# Shaping a minibinder for a pyridoxamine 5'-phosphate oxidase family protein

The target is a pyridoxamine 5'-phosphate oxidase family protein from Actinomycetes.

Target sequence: MKAPQRSAQRFDHAGLEILDAADCLKLMQTVPIGRIVFTEGGLPTVRPVNFTIDGETVVFCTADGDKYRAAERGDIVAFETDSIDAVSQTGWTVTVVGHLSRLTDAETTDVSLDLPARSWVPGRWPHFIRLTVESLRGRRVMIWPPPGDDALLGDRNGQRDES

Starting binder: SKKDAYMSVAASIVYVLLKKAGGDRSKRREAIEISFKLRDLIENYLDEISLEDMKKFLKFLKEN

Folding the sequences together gives this model.
Amino acid sequence: MKAPQRSAQRFDHAGLEILDAADCLKLMQTVPIGRIVFTEGGLPTVRPVNFTIDGETVVFCTADGDKYRAAERGDIVAFETDSIDAVSQTGWTVTVVGHLSRLTDAETTDVSLDLPARSWVPGRWPHFIRLTVESLRGRRVMIWPPPGDDALLGDRNGQRDES
Amino acid sequence: SKKDAYMSVAASIVYVLLKKAGGDRSKRREAIEISFKLRDLIENYLDEISLEDMKKFLKFLKEN
Repeated sequence: MKAPQRSAQRFDHAGLEILDAADCLKLMQTVPIGRIVFTEGGLPTVRPVNFTIDGETVVFCTADGDKYRAAERGDIVAFETDSIDAVSQTGWTVTVVGHLSRLTDAETTDVSLDLPARSWVPGRWPHFIRLTVESLRGRRVMIWPPPGDDALLGDRNGQRDES
Repeated sequence: SKKDAYMSVAASIVYVLLKKAGGDRSKRREAIEISFKLRDLIENYLDEISLEDMKKFLKFLKEN
């Protein structure tokens, strides 16, 4: 009776499909914007950044000198990116935790070719930072039918009744 | 700071160069390498560079 339990292992308790690390990295390469999540002055802070994937790392730029100094220290941060299609109401989200480091000029040149020109903004000098990935957590967002048997048994989701 | 104004104009110069390069990867690489030269020039020769001359160069690039 072991085979039926494999499907339950692919979904979390909210019914979202759990993505493996390879899928997370591939999906992250399909979008240009993510959010760096960190603590500053004891408070959580979120900052949107343009990013690219370089091997198994995240590279982004910032005009924030404090974040560049955090990279010199090797600080631990979170990073999140996602894509949700409003029409199909499907998509995915990936959250990364890892440590920061600086890029050399040579590394910056190679990586910057893969970042869009808008990473450079008039009047703002960019700093290029690498986030080395220590953990990945990805979920697929799906609309009905839901990914579990509970949805088929008169799901508590009243939104299906409004149509 | 005084250096911040120079770096701001330099960032705008690089932005214009990247816009002119468009999708040409060789020209984009050149623009990025110029950015390192501009940074080094400002860091080493701040008191010898006219901010107004940098602004005139930026204007020239935009009008080209």

Every structure and every shift in binding described here comes from computation, not from measurement.

## Round 1

Q: What happens when L18I/I32V reshapes two hydrophobic side chains, on helices 1 and 2 of the starting binder?

A: Predicted affinity rises, and this design becomes the current lead. I18 keeps the contact with target W120 and also reaches A117, while the shorter V32 stays against target T109 but leaves S112. Binder Y15 gains target V121, although binder V14 and S35 lose W120. Either change could supply the benefit.

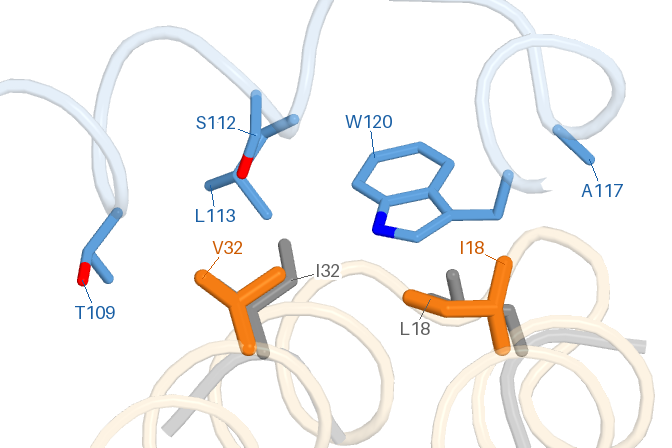
L18I and I32V near target T109, S112, A117 and W120, with old side chains gray, new ones orange and target residues blue. Throughout, dashed lines are the polar contacts of just the one model drawn; the discussion ignores those that don't recur across predictions.

## Round 2

Q: How does R29A/R39K, replacing two arginines on helix 2, affect the current lead?

A: It is predicted to impair binding severely and is dropped. R29 forms a salt bridge with target D110, and R39 pairs with target D105 while resting on W125. The variant cannot be placed reliably, so disrupted charge pairing is only a likely cause.

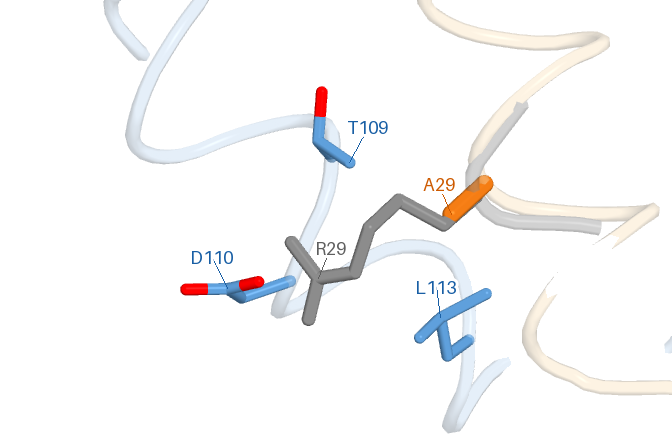
R29A with target T109, D110 and L113.

## Round 3

Q: What comes of shortening a side chain on each of these helices with I18A/E33N?

A: Predicted affinity falls sharply, so the lead stands. A18 still meets target W120 but no longer A117, and N33 only grazes target T109, which E33 lies against. The shorter side chains probably cover the target less well.

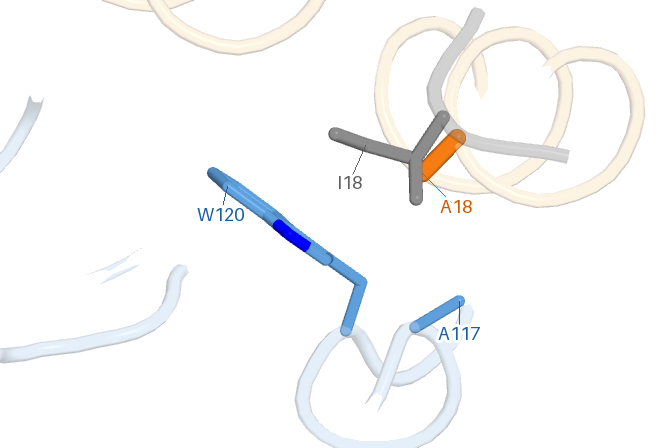
I18A beside target A117 and W120.

## Round 4

Q: How do the neighboring helix 2 changes S35V/F36M fare?

A: They are expected to hurt badly and are discarded. In the lead, S35 touches target W125, and the F36 ring lies against target D105 and T108. Flexible methionine may replace that flat ring poorly, or branched valine may fit awkwardly, but no dependable model of the complex emerges to tell.

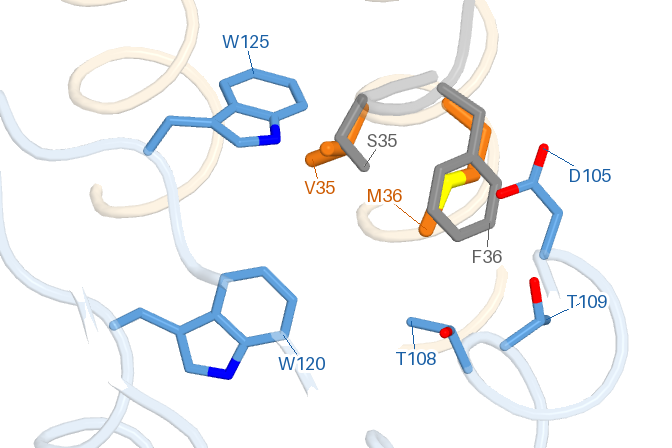
S35V and F36M among target D105, T108, W120 and W125.

## Round 5

Q: On helix 1, what if A11R/Y15T enlarges one side chain and shrinks another?

A: The pair is predicted to be strongly deleterious and is not kept. Little A11 nestles against target G123, R124 and W125, while Y15 covers W120, V121 and P122 in the same loop. The variant's placement is uncertain, but crowding and lost aromatic surface are both plausible.

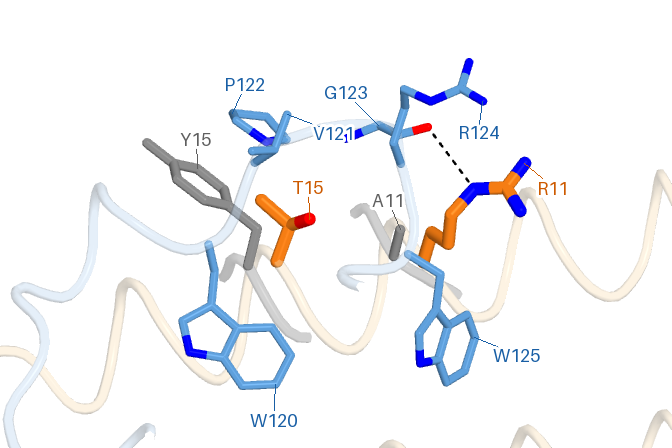
A11R and Y15T along the target loop from W120 to W125.

## Round 6

Q: What does S12R/I18L do, adding an arginine to helix 1 and restoring its original leucine?

A: It is expected to hurt, leaving the lead in place. R12 leans on target P122 but gives up serine's hydrogen bond to the target G123 backbone. L18 loses target A117, and the return of binder V14 and S35 to target W120 apparently does not compensate.

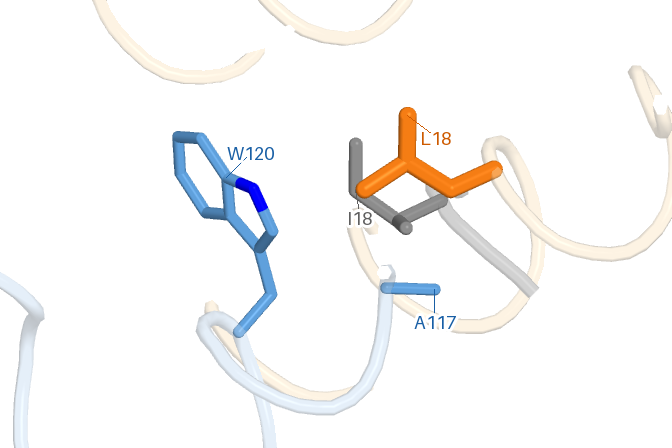
I18L next to target A117 and W120.

## Round 7

Q: What is the effect of S35M alone, on helix 2?

A: The change is predicted to improve binding and joins the current lead. M35 keeps serine's contact with target W125 and extends to P126, while binder V32 now meets target W120. A long, flexible, nonpolar side chain seems well suited to these tryptophan and proline rings.

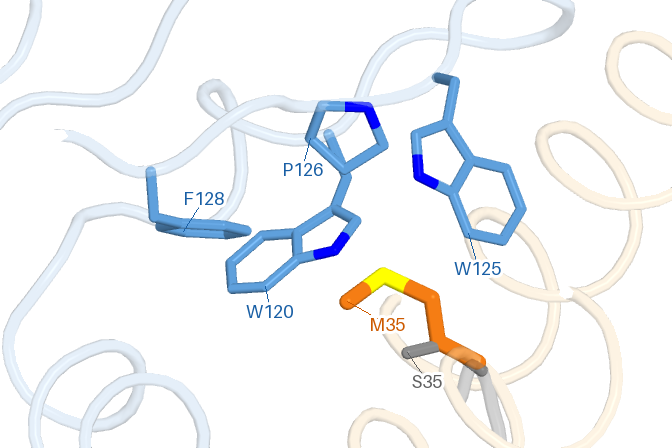
S35M amid target W120, W125, P126 and F128.

## Round 8

Q: How does the interface respond to A10V/R28W, which adds hydrophobic bulk to both helices?

A: Predicted affinity falls steeply, and neither change stays. V10 touches target W125 just as alanine does. W28 trades arginine's hydrogen bonds to the target backbone at S112 and L115 for contact with L113, A117 and W120, while binder Y15 loses target V121. Bulk at either site may shift how the binder sits.

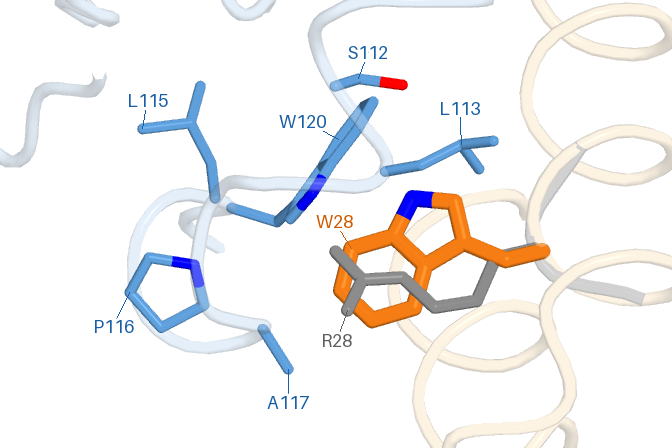
R28W with target S112, L113, L115, A117 and W120.

## Round 9

Q: What follows when R39Q puts a neutral, polar side chain on helix 2?

A: This is predicted to impair binding, so R39 stays. Glutamine preserves the contact with target W125 but cannot form the salt bridge to target D105. Because the change comes alone, it suggests that the charge pair matters.

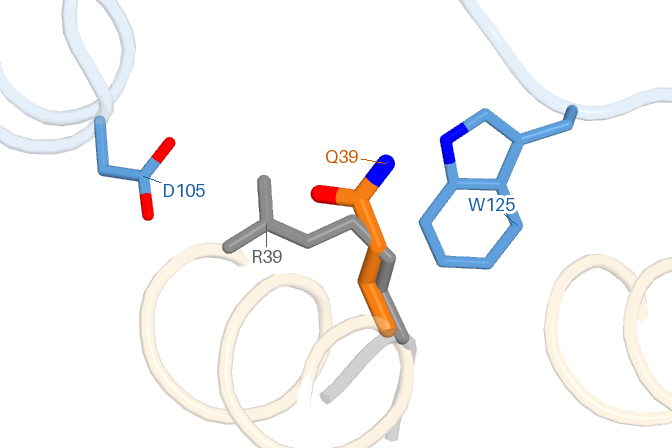
R39Q beside target D105 and W125.

## Round 10

Q: And what about a nonpolar side chain there, R39M?

A: It is expected to hurt greatly and is set aside. Again target W125 stays in contact and the D105 bridge disappears. Binder M35 gains target F128, and binder S8 loosens against target G123. The contacts do not clearly explain the larger penalty, though methionine may leave D105 without even a polar neighbor.

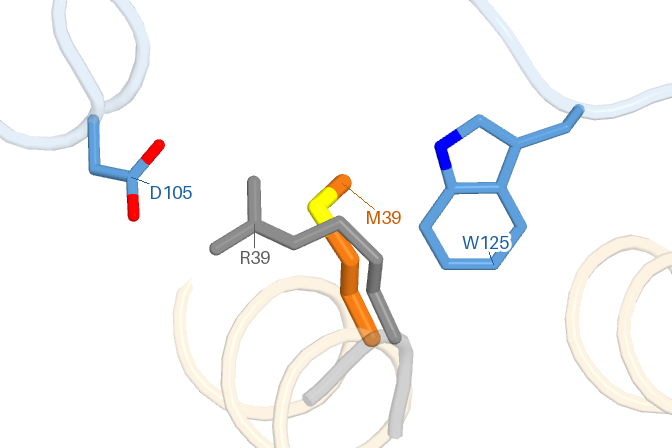
R39M beside target D105 and W125.

## Round 11

Q: How does helix 1 fare with the isoleucines of A11I/V14I?

A: The result is predicted to be highly deleterious, and the lead holds. I11 meets the same loop residues as alanine, but binder S8 and S12 lose their hydrogen bonds to the target G123 backbone. I14, though larger than valine, hardly reaches target W120. The extra volume probably props the helix away from the loop.

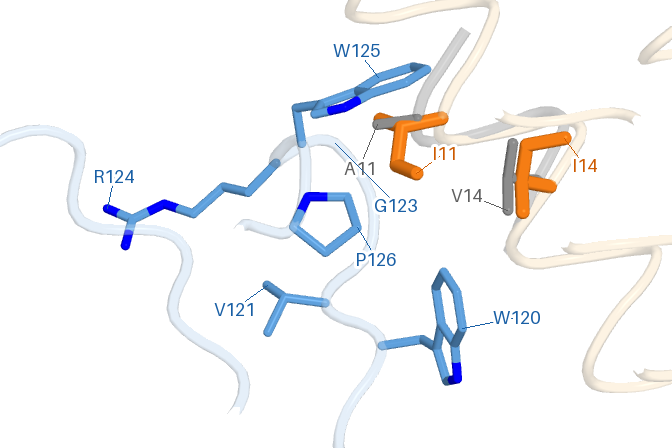
A11I and V14I facing target W120, G123, R124 and W125.

## Round 12

Q: What happens with A11R/M35Y, one change on each interface helix?

A: Predicted affinity falls a long way, so both are dropped. R11 adds a hydrogen bond to the target G123 backbone, but binder S8 loses its hold there and binder M7 leaves target W125. Y35 keeps target W125 and loses P126. Arginine may crowd the loop, and rigid tyrosine may follow it less closely than methionine.

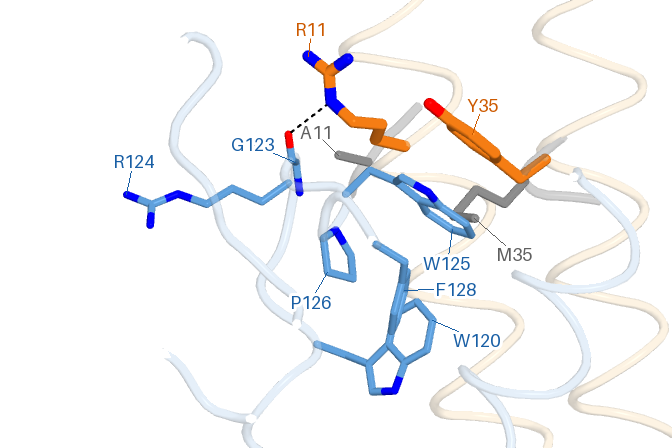
A11R and M35Y around target G123, R124, W125 and P126.

## Round 13

Q: What does shifting the charge of helix 2 with R28E/R29Q do?

A: It is predicted to impair binding heavily and is not adopted. E28 lacks the hydrogen bonds to the target backbone at S112 and L115, and merely brushes L113. Q29 keeps target T109 but loses L113 and the D110 salt bridge. A more negative helix is probably a poor match for this acidic stretch.

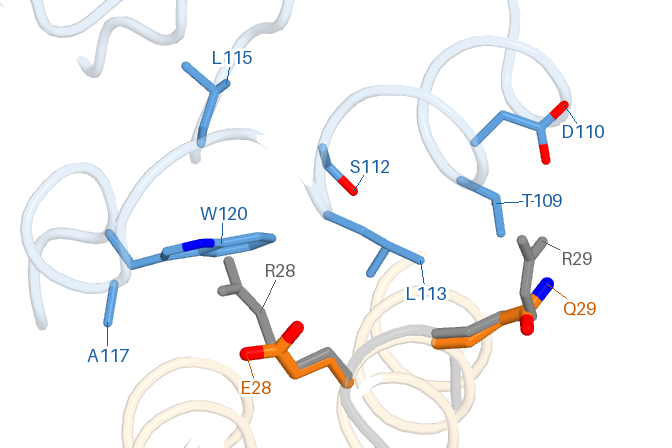
R28E and R29Q opposite target T109, D110, S112, L113 and L115.

## Round 14

Q: What if S12W/Y15R moves the aromatic ring about a turn along helix 1?

A: The move is expected to hurt, and the lead is unchanged. W12 lies on target P122 and G123 without serine's hydrogen bond. R15 bonds to the target W120 backbone but loses V121, and binder V32 slips off W120. The new contacts appear to be worth less than the old.

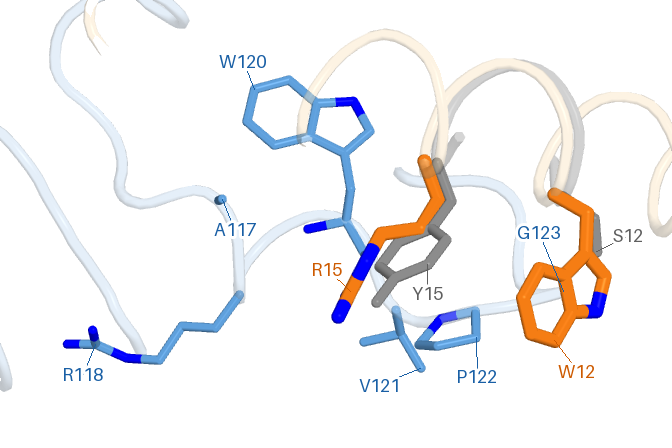
S12W and Y15R by target W120, V121, P122 and G123.

## Round 15

Q: How does M7Y/R28G fare, putting a ring on helix 1 and removing a side chain from helix 2?

A: It is predicted to be beneficial and becomes the current lead. Y7 takes over methionine's contact with target W125. G28 gives up the hydrogen bonds to target S112 and L115, and binder S8 leaves target G123. However, binder R25 moves its backbone hydrogen bond from target L113 to D110 and gains a salt bridge there, while binder M35 reaches target F128. These gains may outweigh the losses, though neither change can be credited alone.

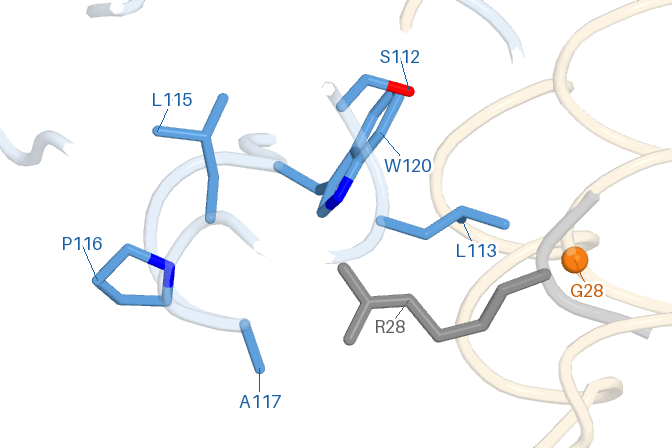
R28G near target S112, L113 and L115.

## Round 16

Q: What results when F36R/R39Y exchanges the aromatic and charged positions on helix 2?

A: Predicted affinity falls drastically, and the lead is retained. The changes remove both the phenyl ring that rests on target D105 and T108 and the arginine that pairs with D105. With no trustworthy bound arrangement for the variant, we can only infer that these roles are not interchangeable.

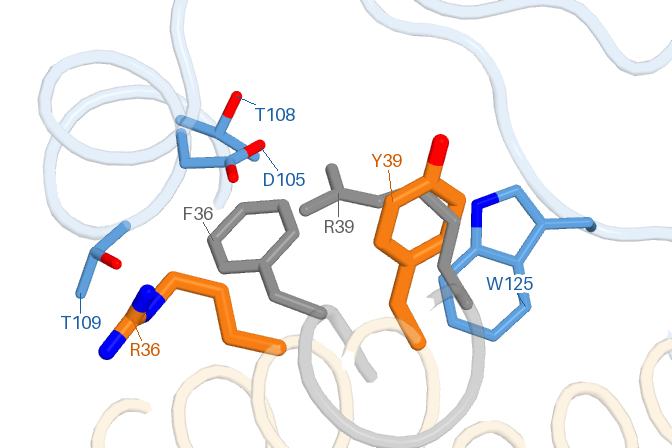
F36R and R39Y with target D105, T108, T109 and W125.

## What this target wants

The best design overall carries M7Y/L18I/R28G/I32V/S35M. Its interface is modelled with confidence, and it is predicted to bind far better than the starting binder.

Final binder: SKKDAYYSVAASIVYVLIKKAGGDRSKGREAVEIMFKLRDLIENYLDEISLEDMKKFLKFLKEN

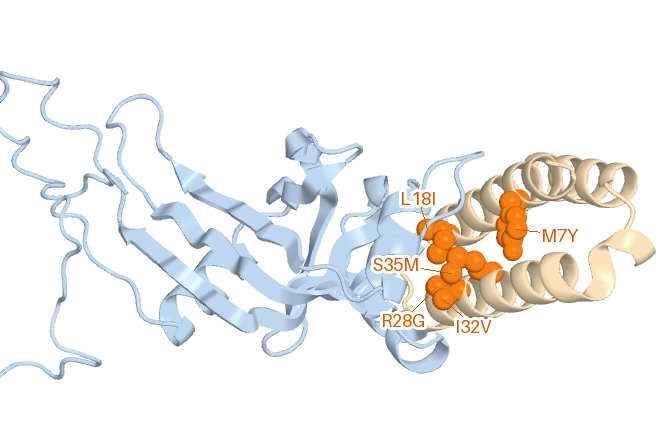
The whole final complex, with the target pale blue, the binder pale orange and side chains that differ from the start as orange spheres.

Against the target loop from W120 to P126, the predictions favor closely fitted hydrophobic side chains: aromatic Y7 and Y15, branched V14, I18 and V32, and flexible M35, the only gain shown in isolation. They also favor small residues where helix 1 comes close, namely A10, A11 and the hydrogen-bonding S12.

Along the target's acidic helix, they favor binder arginines at 25, 29 and 39 to pair with target D114, D110 and D105, plus the F36 ring against target D105 and T108. Binder position 28 can do without a side chain, at least alongside Y7.

The predictions argue most directly against neutralizing binder R39. Less certainly, since these changes come in pairs, they disfavor bulk at binder positions 10 to 12, loss of the rings at 15 or 36, and a more negative helix 2.